Biochemist: The target is an MmcQ/YjbR family DNA-binding protein from Geminicoccus, with the sequence MTLEELGRLLAELPGVAQGSSYGTPAWRLHRRLLARLREDGRTLVLCVDPNRREQLLASRPDLFHLTEHYRPHPYVLVVLPMITTDELRPLLAEAAAAARRGRRHTVS

The starting design is a 74-residue minibinder: EELTQEEIIEIAAHEMIEALGDGFEVLRRVRSGDLRGALELLREAYEKVKDDPKNRDQAEDLAEAIRVLERALQ

Backbone model:
């Protein structure tokens, strides 16, 4: 999918704000990072539950991967050219829930 | 804004991932009572990002978390 399509898809999520992270586009929910674009313009860093990350990496290694840099963090790397909007949309909803779960953990 | 001290630190931890690669360790140290160790990590990340205007939002989040821990350690 294209960056333009990504931006439109993320705009569908209530409360998501677009900004930047280390010089690339980033999307946040309640100030928490939901997703950011890597400098290569082809890889999306996406907030994800660690157990769900393991499922995604196992079932679709063509779409999802991980580097040592992100291993200790609740993120997965998404190959944007390979993933469709229909495939990413439910993952963005999961990411939003994961971002809210962090806030729920602190009792809002 | 209704952010708790822990939420402020959590936001900073997520912002520092690209700078240091282990924002989660900040949270682990805070939760185990090692506030000085957590502060050391936040300061290290701040020094890496403070001079680049592209990182202004990250630097602001880190500075906020640093102030929270500094007050807690007074």
């Amino acid at each position: 999918m294209t960056l333009e399509e990504l931006g439109r898809l993320l705009a569908e999520l209530p409360g998501v704000a677009q900004g930047s992270s280390y010089g690339t586009p980033a999307w946040r929910l309640h100030r928490r990072l939901l997703a950011r674009l890597r400098e290569d313009g082809r890889t999306l860093v996406l907030c994800v539950d660690p157990n769900r990350r393991e499922q995604l990496l196992a079932s679709r290694p063509d779409l999802f991967h991980l580097t040592e840099h992100y291993r200790p963090h609740p993120y997965v790397l998404v190959v944007l050219p390979m993933i469709t909007t229909d495939e990413l949309r439910p993952l963005l909803a999961e990411a939003a829930a994961a971002a809210r779960r962090g806030r729920r953990h602190t009792v809002s | 804004e209704e952010l708790t001290q822990e939420e402020i630190i959590e936001i900073a931890a997520h912002e520092m991932i690209e700078a240091l690669g282990d924002g989660f360790e900040v949270l682990r140290r805070v939760r185990s009572g090692d506030l000085r160790g957590a502060l050391e990590l936040l300061r290290e990340a701040y020094e890496k990002v403070k001079d680049d205007p592209k990182n202004r939002d990250q630097a602001e989040d880190l500075a906020e978390a640093i102030r929270v821990l500094e007050r807690a350690l007074q």

How does it sit?

Structural biologist: Its first helix and the following loop lie across the target's Tyr22, Tyr70, His73 and Tyr75, while acidic side chains pair with target arginines. Helix 4 reaches the target's Tyr22 and Arg31. All structures and outcomes here are computed predictions, with nothing measured in a lab.

Biochemist: What about Leu3Tyr? That leucine, in the opening loop, rests against the target's Arg31.

Structural biologist: It is a better predicted binder and becomes the working design. Tyrosine keeps that contact and adds the target's His30 and Arg103, probably because its ring offers these flat side chains a broader surface.

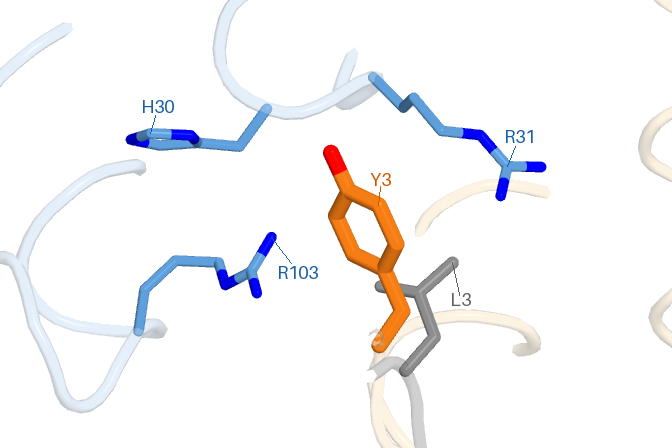
Leu3Tyr beside the target's His30, Arg31 and Arg103, with the old side chain gray, the new orange and target residues blue. The close-ups each come from a single predicted structure, whose polar contacts are dashed; the text follows the consensus of the predictions, so the two can differ.

Biochemist: And Glu10Met/Glu15Pro/Glu18Arg? These glutamates, in and just after helix 1, form salt bridges with the target's Arg32, Arg28 and Arg36, respectively.

Structural biologist: That is a far poorer predicted binder, with no reliable placement. Losing three charge pairs could explain it, as could proline distorting the helix.

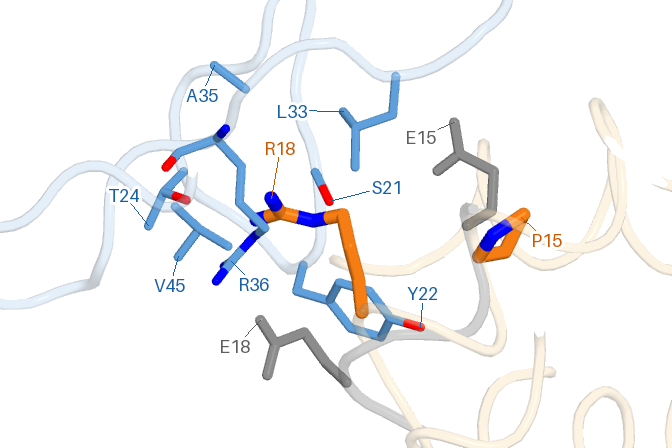
Glu15Pro/Glu18Arg laid onto the earlier pose, near the target's Tyr22, Leu33 and Arg36.

Biochemist: In Glu1Pro/His14Trp, the terminal glutamate pairs with the target's Arg103, and the helix 1 histidine touches the target's Arg32 and hydrogen-bonds to its Tyr75.

Structural biologist: The result is a much poorer predicted binder, and its position is uncertain. Tryptophan may be too bulky there, though neither replacement is tested alone.

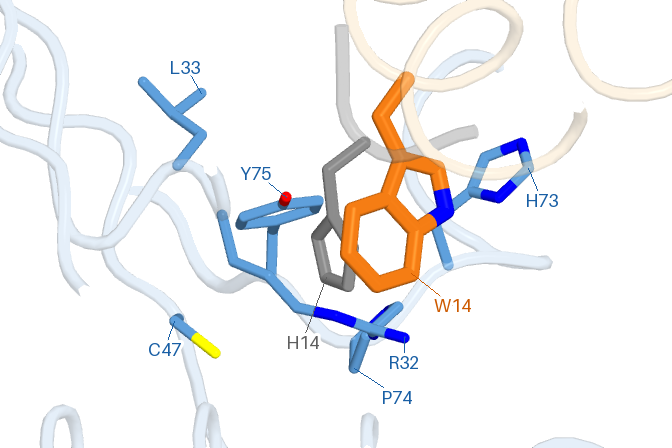
His14Trp with the target's Arg32, Pro74 and Tyr75.

Biochemist: What of Glu15Arg alone? Besides pairing with the target's Arg28, Glu15 has a backbone hydrogen bond with the target's Tyr22.

Structural biologist: This one replacement gives a far poorer predicted binder with no dependable pose. Facing an arginine with another positive charge probably turns attraction into repulsion.

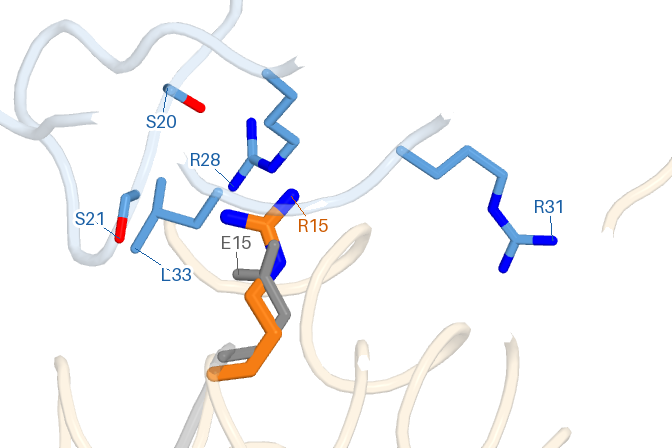
Glu15Arg laid onto the earlier pose, near the target's Arg28, Arg31 and Leu33.

Biochemist: Take Tyr3Gln/Ile17Val/Phe24Ile. Tyr3 has its three partners, Ile17 in helix 1 meets the target's His69, His73 and Tyr75, and Phe24 in helix 2 meets its Pro74.

Structural biologist: It is a much poorer predicted binder and cannot be placed with confidence. All three side chains shrink, so lost packing is a plausible cause.

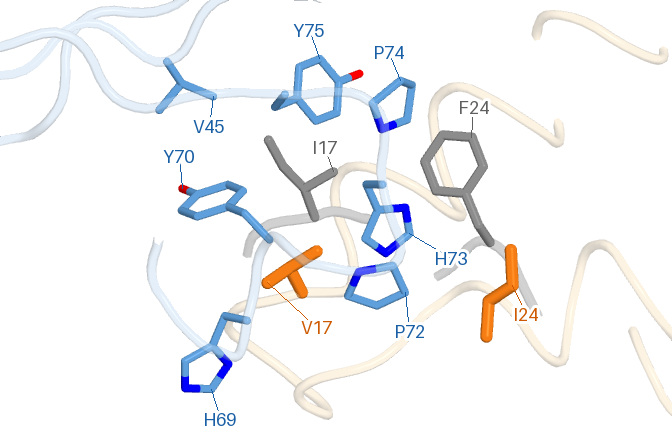
Ile17Val/Phe24Ile near the target's His73, Pro74 and Tyr75.

Biochemist: Leu20Pro/Lys54Gly changes two loops. Leu20 grazes the target's His69 and His73, and Lys54 lies against its Gly23.

Structural biologist: Here we get a better predicted binder, and both replacements carry forward. Pro20 makes no lasting contact and Gly54 only brushes the target's Ser20. However, the binder's Ile17 gains the target's Tyr22, and its Asn55 hydrogen-bonds to the target backbone, so the loops may settle more favorably.

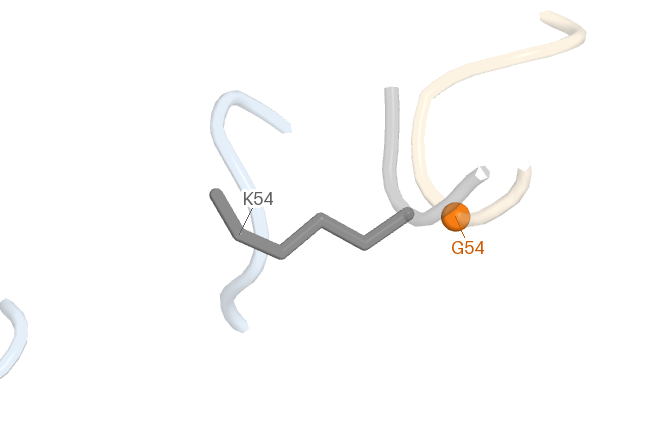
Lys54Gly with the old binder laid onto the new pose, and no target residue close enough to draw.

Biochemist: And Gly23Ser/Gln58Glu? The binder's Gly23, in helix 2, skims the target's His73. Gln58, in helix 4, touches the target's Tyr22 and hydrogen-bonds to its backbone.

Structural biologist: Predicted binding is about unchanged, so the working design stays. Ser23 hydrogen-bonds to the target's Pro72 and His73, and Glu58 pairs with its Arg28. The binder's His14 loses packing against the target's Tyr75, perhaps offsetting those gains.

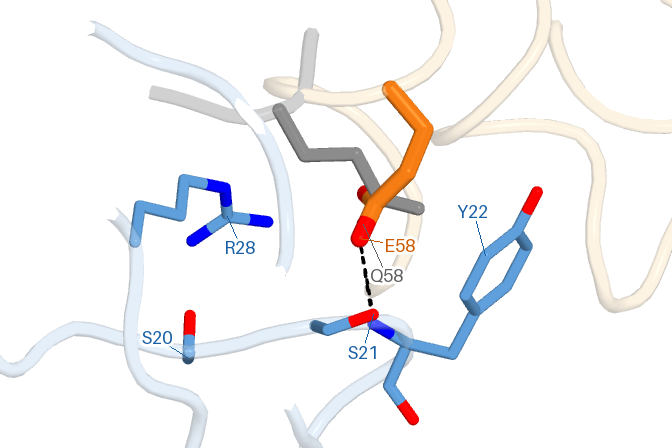
Gln58Glu with the target's Ser21, Tyr22 and Arg28.

Biochemist: What about Gly54Lys/Asn55Ala/Gln58Glu? Gly54 hardly reaches the target, while Asn55 and Gln58 both touch the target's Tyr22 and hydrogen-bond to the backbone there.

Structural biologist: This combination is a better predicted binder and becomes the working design. Lys54 and Ala55 sit against the target's Tyr22, Glu58 pairs with its Arg28, and the binder's Phe24 gains the target's Pro50. Packing and charge pairing may outweigh Asn55's lost hydrogen bonds, but no single replacement can be credited.

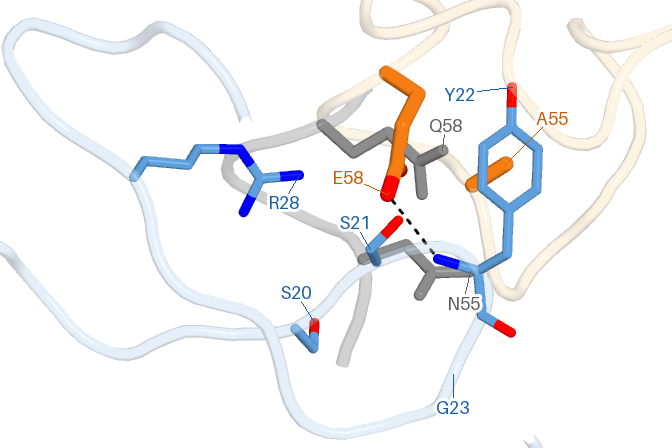
Asn55Ala/Gln58Glu with the target's Tyr22, Gly23 and Arg28.

Biochemist: And Glu15Trp, where the glutamate still pairs with the target's Arg28?

Structural biologist: A far poorer predicted binder results. Tryptophan lies against the target's Ser21 and Arg28, but the salt bridge and backbone hydrogen bond disappear. With the arginine result, that suggests this position needs negative charge more than surface area.

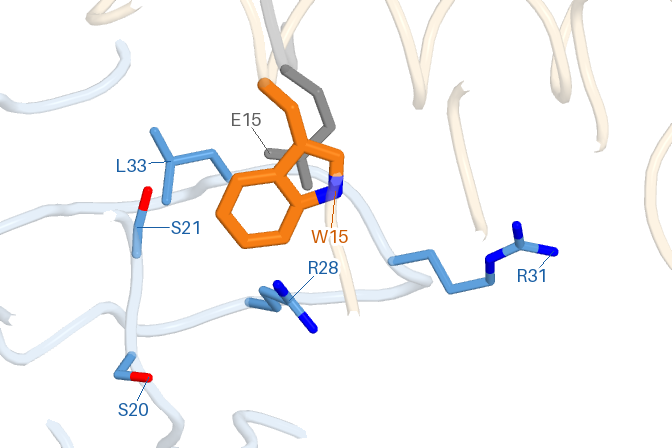
Glu15Trp with the target's Ser21, Arg28 and Arg31.

Biochemist: How does Glu1Leu/Lys54Asn fare? Glu1 pairs with the target's Arg103, and Lys54 covers its Tyr22 and Gly23.

Structural biologist: It is a poorer predicted binder. Leu1 finds no stable partner, while Asn54 keeps the packing and adds backbone hydrogen bonds. The lost salt bridge may contribute, though the contacts don't settle it.

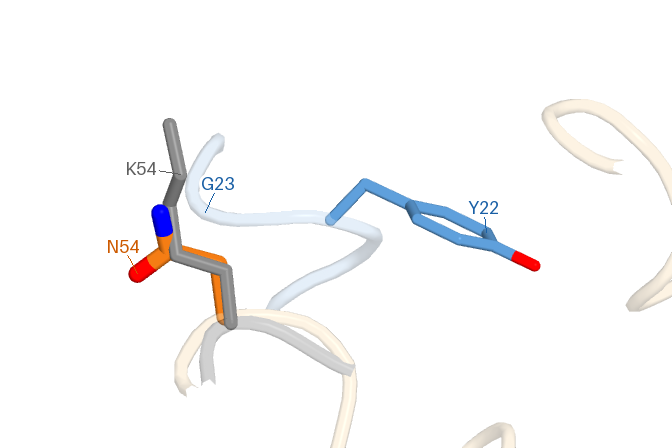
Lys54Asn with the target's Tyr22 and Gly23.

Biochemist: Consider Phe24Met/Asp61Gly. Phe24 now contacts the target's Pro50, Pro72, His73 and Pro74. Asp61, in helix 4, pairs with its Arg31.

Structural biologist: The pair makes a poorer predicted binder. Met24 retains only the target's Pro74, and Gly61 has no consistent contact. Aromatic rings stack well on prolines, so losing the ring may matter, as may losing the charge.

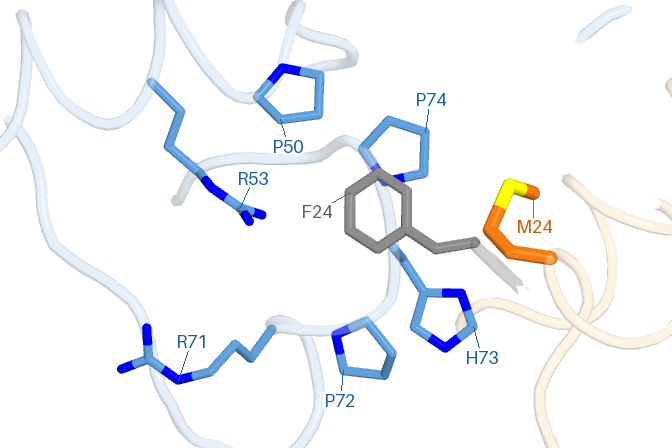
Phe24Met with the target's Pro50, Pro72, His73 and Pro74.

Biochemist: And Glu10Lys/Glu58Asn? These glutamates pair with the target's Arg32 and Arg28, respectively.

Structural biologist: That design is a much poorer predicted binder. Lys10 scarcely meets the target's Arg32, and Asn58 contacts its Ser21 and Tyr22 without a salt bridge. Two charge pairs are gone, and lysine probably adds repulsion.

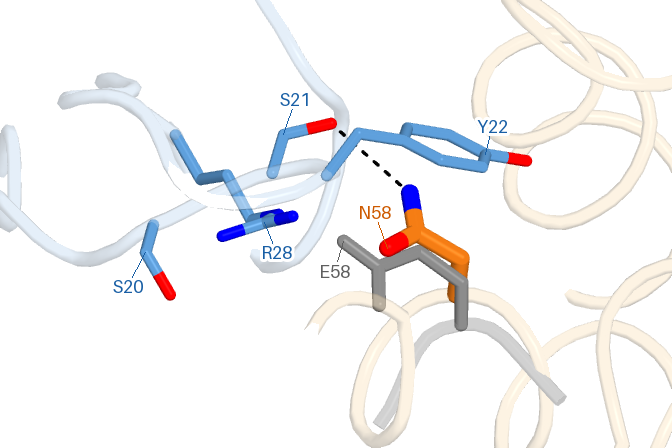
Glu58Asn with the target's Ser21, Tyr22 and Arg28.

Biochemist: What of Tyr3Arg/Ile11Thr/Glu58Gln? Tyr3 and helix 1's Ile11 both lean on the target's Arg31, Ile11 also on its Arg32, and Glu58 pairs with its Arg28.

Structural biologist: No trustworthy pose emerges for this far poorer predicted binder. Earlier working designs tolerate Gln58, so I suspect the arginine placed among target arginines, or threonine's smaller greasy surface.

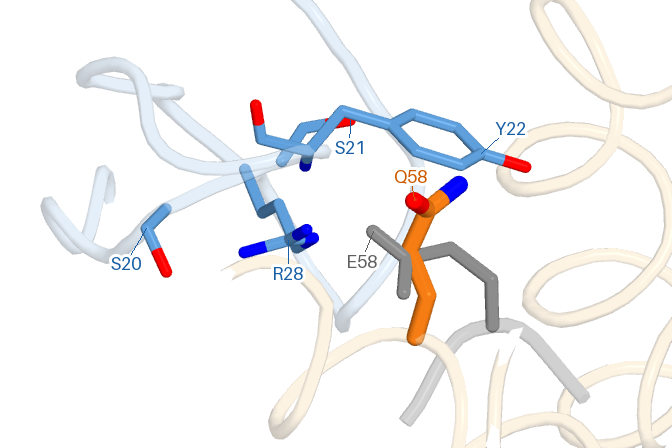
Glu58Gln with the target's Ser21, Tyr22 and Arg28.

Biochemist: And Ile17Glu/Phe24Glu/Ala55Asp? Ile17 now nestles among the target's Tyr22, Leu33, Arg36, Val45, Tyr70 and Tyr75. Phe24 covers the target's prolines, and Ala55 touches its Tyr22.

Structural biologist: It is a far poorer predicted binder, without a settled position. Despite the target's many arginines, these spots are largely nonpolar, and burying charges there probably costs too much.

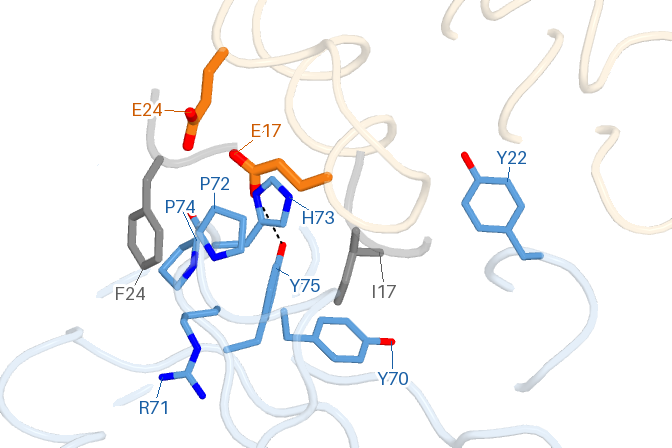
Ile17Glu/Phe24Glu with the target's Tyr70, Pro72, Pro74 and Tyr75.

Biochemist: Glu7Gly/Met16Asn alters helix 1. Glu7 touches the target's Gly102 and pairs with its Arg103, while Met16 just brushes its Tyr22 and His73.

Structural biologist: This gives a much poorer predicted binder. Gly7 only grazes the target's Gly102, Asn16 holds no contact, and the binder's Ile17 loses some packing. Beyond the lost salt bridge, both new residues favor helices less, which may loosen this one.

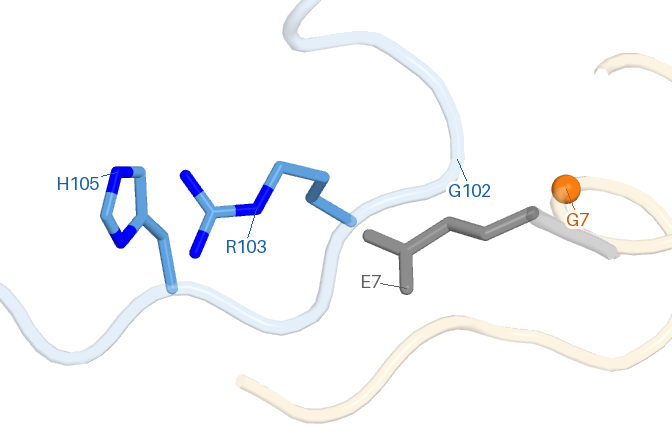
Glu7Gly with the target's Gly102, Arg103 and His105.

Biochemist: What about Glu15Asp/Gly23Ser? Glu15 engages the target's Arg28 and Tyr22, and the binder's Gly23 now has a backbone hydrogen bond to the target's Pro72.

Structural biologist: It is a better predicted binder, and both replacements are kept. Asp15 preserves glutamate's contacts, while Ser23 adds packing and a hydrogen bond with the target's His73. Either could help, though serine brought no net gain alongside Gln58Glu earlier. The binder's Glu1 loses its salt bridge, so that pairing looks dispensable.

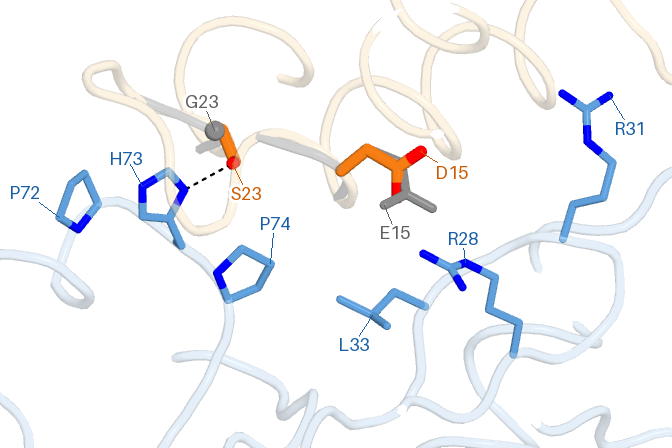
Glu15Asp/Gly23Ser with the target's Arg28, Pro72 and His73.

Biochemist: Which design is best overall?

Structural biologist: That one, a far better predicted binder than the start, with a confidently modelled interface. It carries Leu3Tyr/Glu15Asp/Leu20Pro/Gly23Ser/Asn55Ala/Gln58Glu, and its sequence is EEYTQEEIIEIAAHDMIEAPGDSFEVLRRVRSGDLRGALELLREAYEKVKDDPKARDEAEDLAEAIRVLERALQ

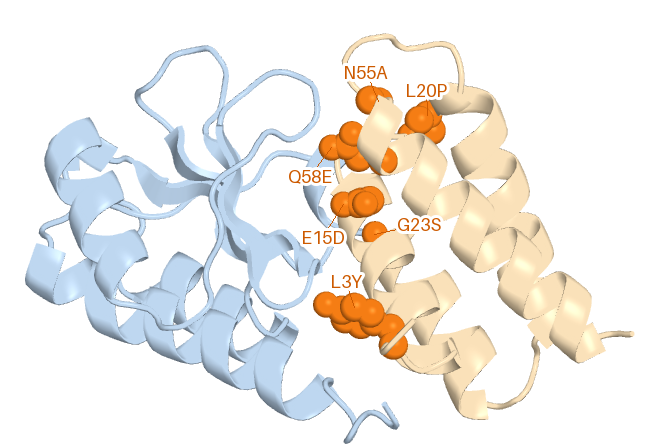
The final complex, with the target pale blue, the binder pale orange and side chains that differ from the start as orange spheres.

Biochemist: So what does this target want?

Structural biologist: The predictions favor a nonpolar center ringed by acids. The clearest evidence, from single replacements, supports an acid at binder position 15, facing the target's Arg28, and tyrosine at position 3, against its His30, Arg31 and Arg103.

Combined replacements suggest the rest. Keep the binder's Ile17 in the tyrosine-lined pocket, Phe24 on the prolines, Ile11 against the arginine stems and His14 beside the target's Tyr75. Keep acids at binder positions 7, 10, 18, 58 and 61 opposite target arginines, with small residues such as serine at 23 and alanine at 55. Avoid positive charges facing those arginines, acids in the nonpolar center, tryptophan at 14 or 15, and helix-breaking residues within helix 1.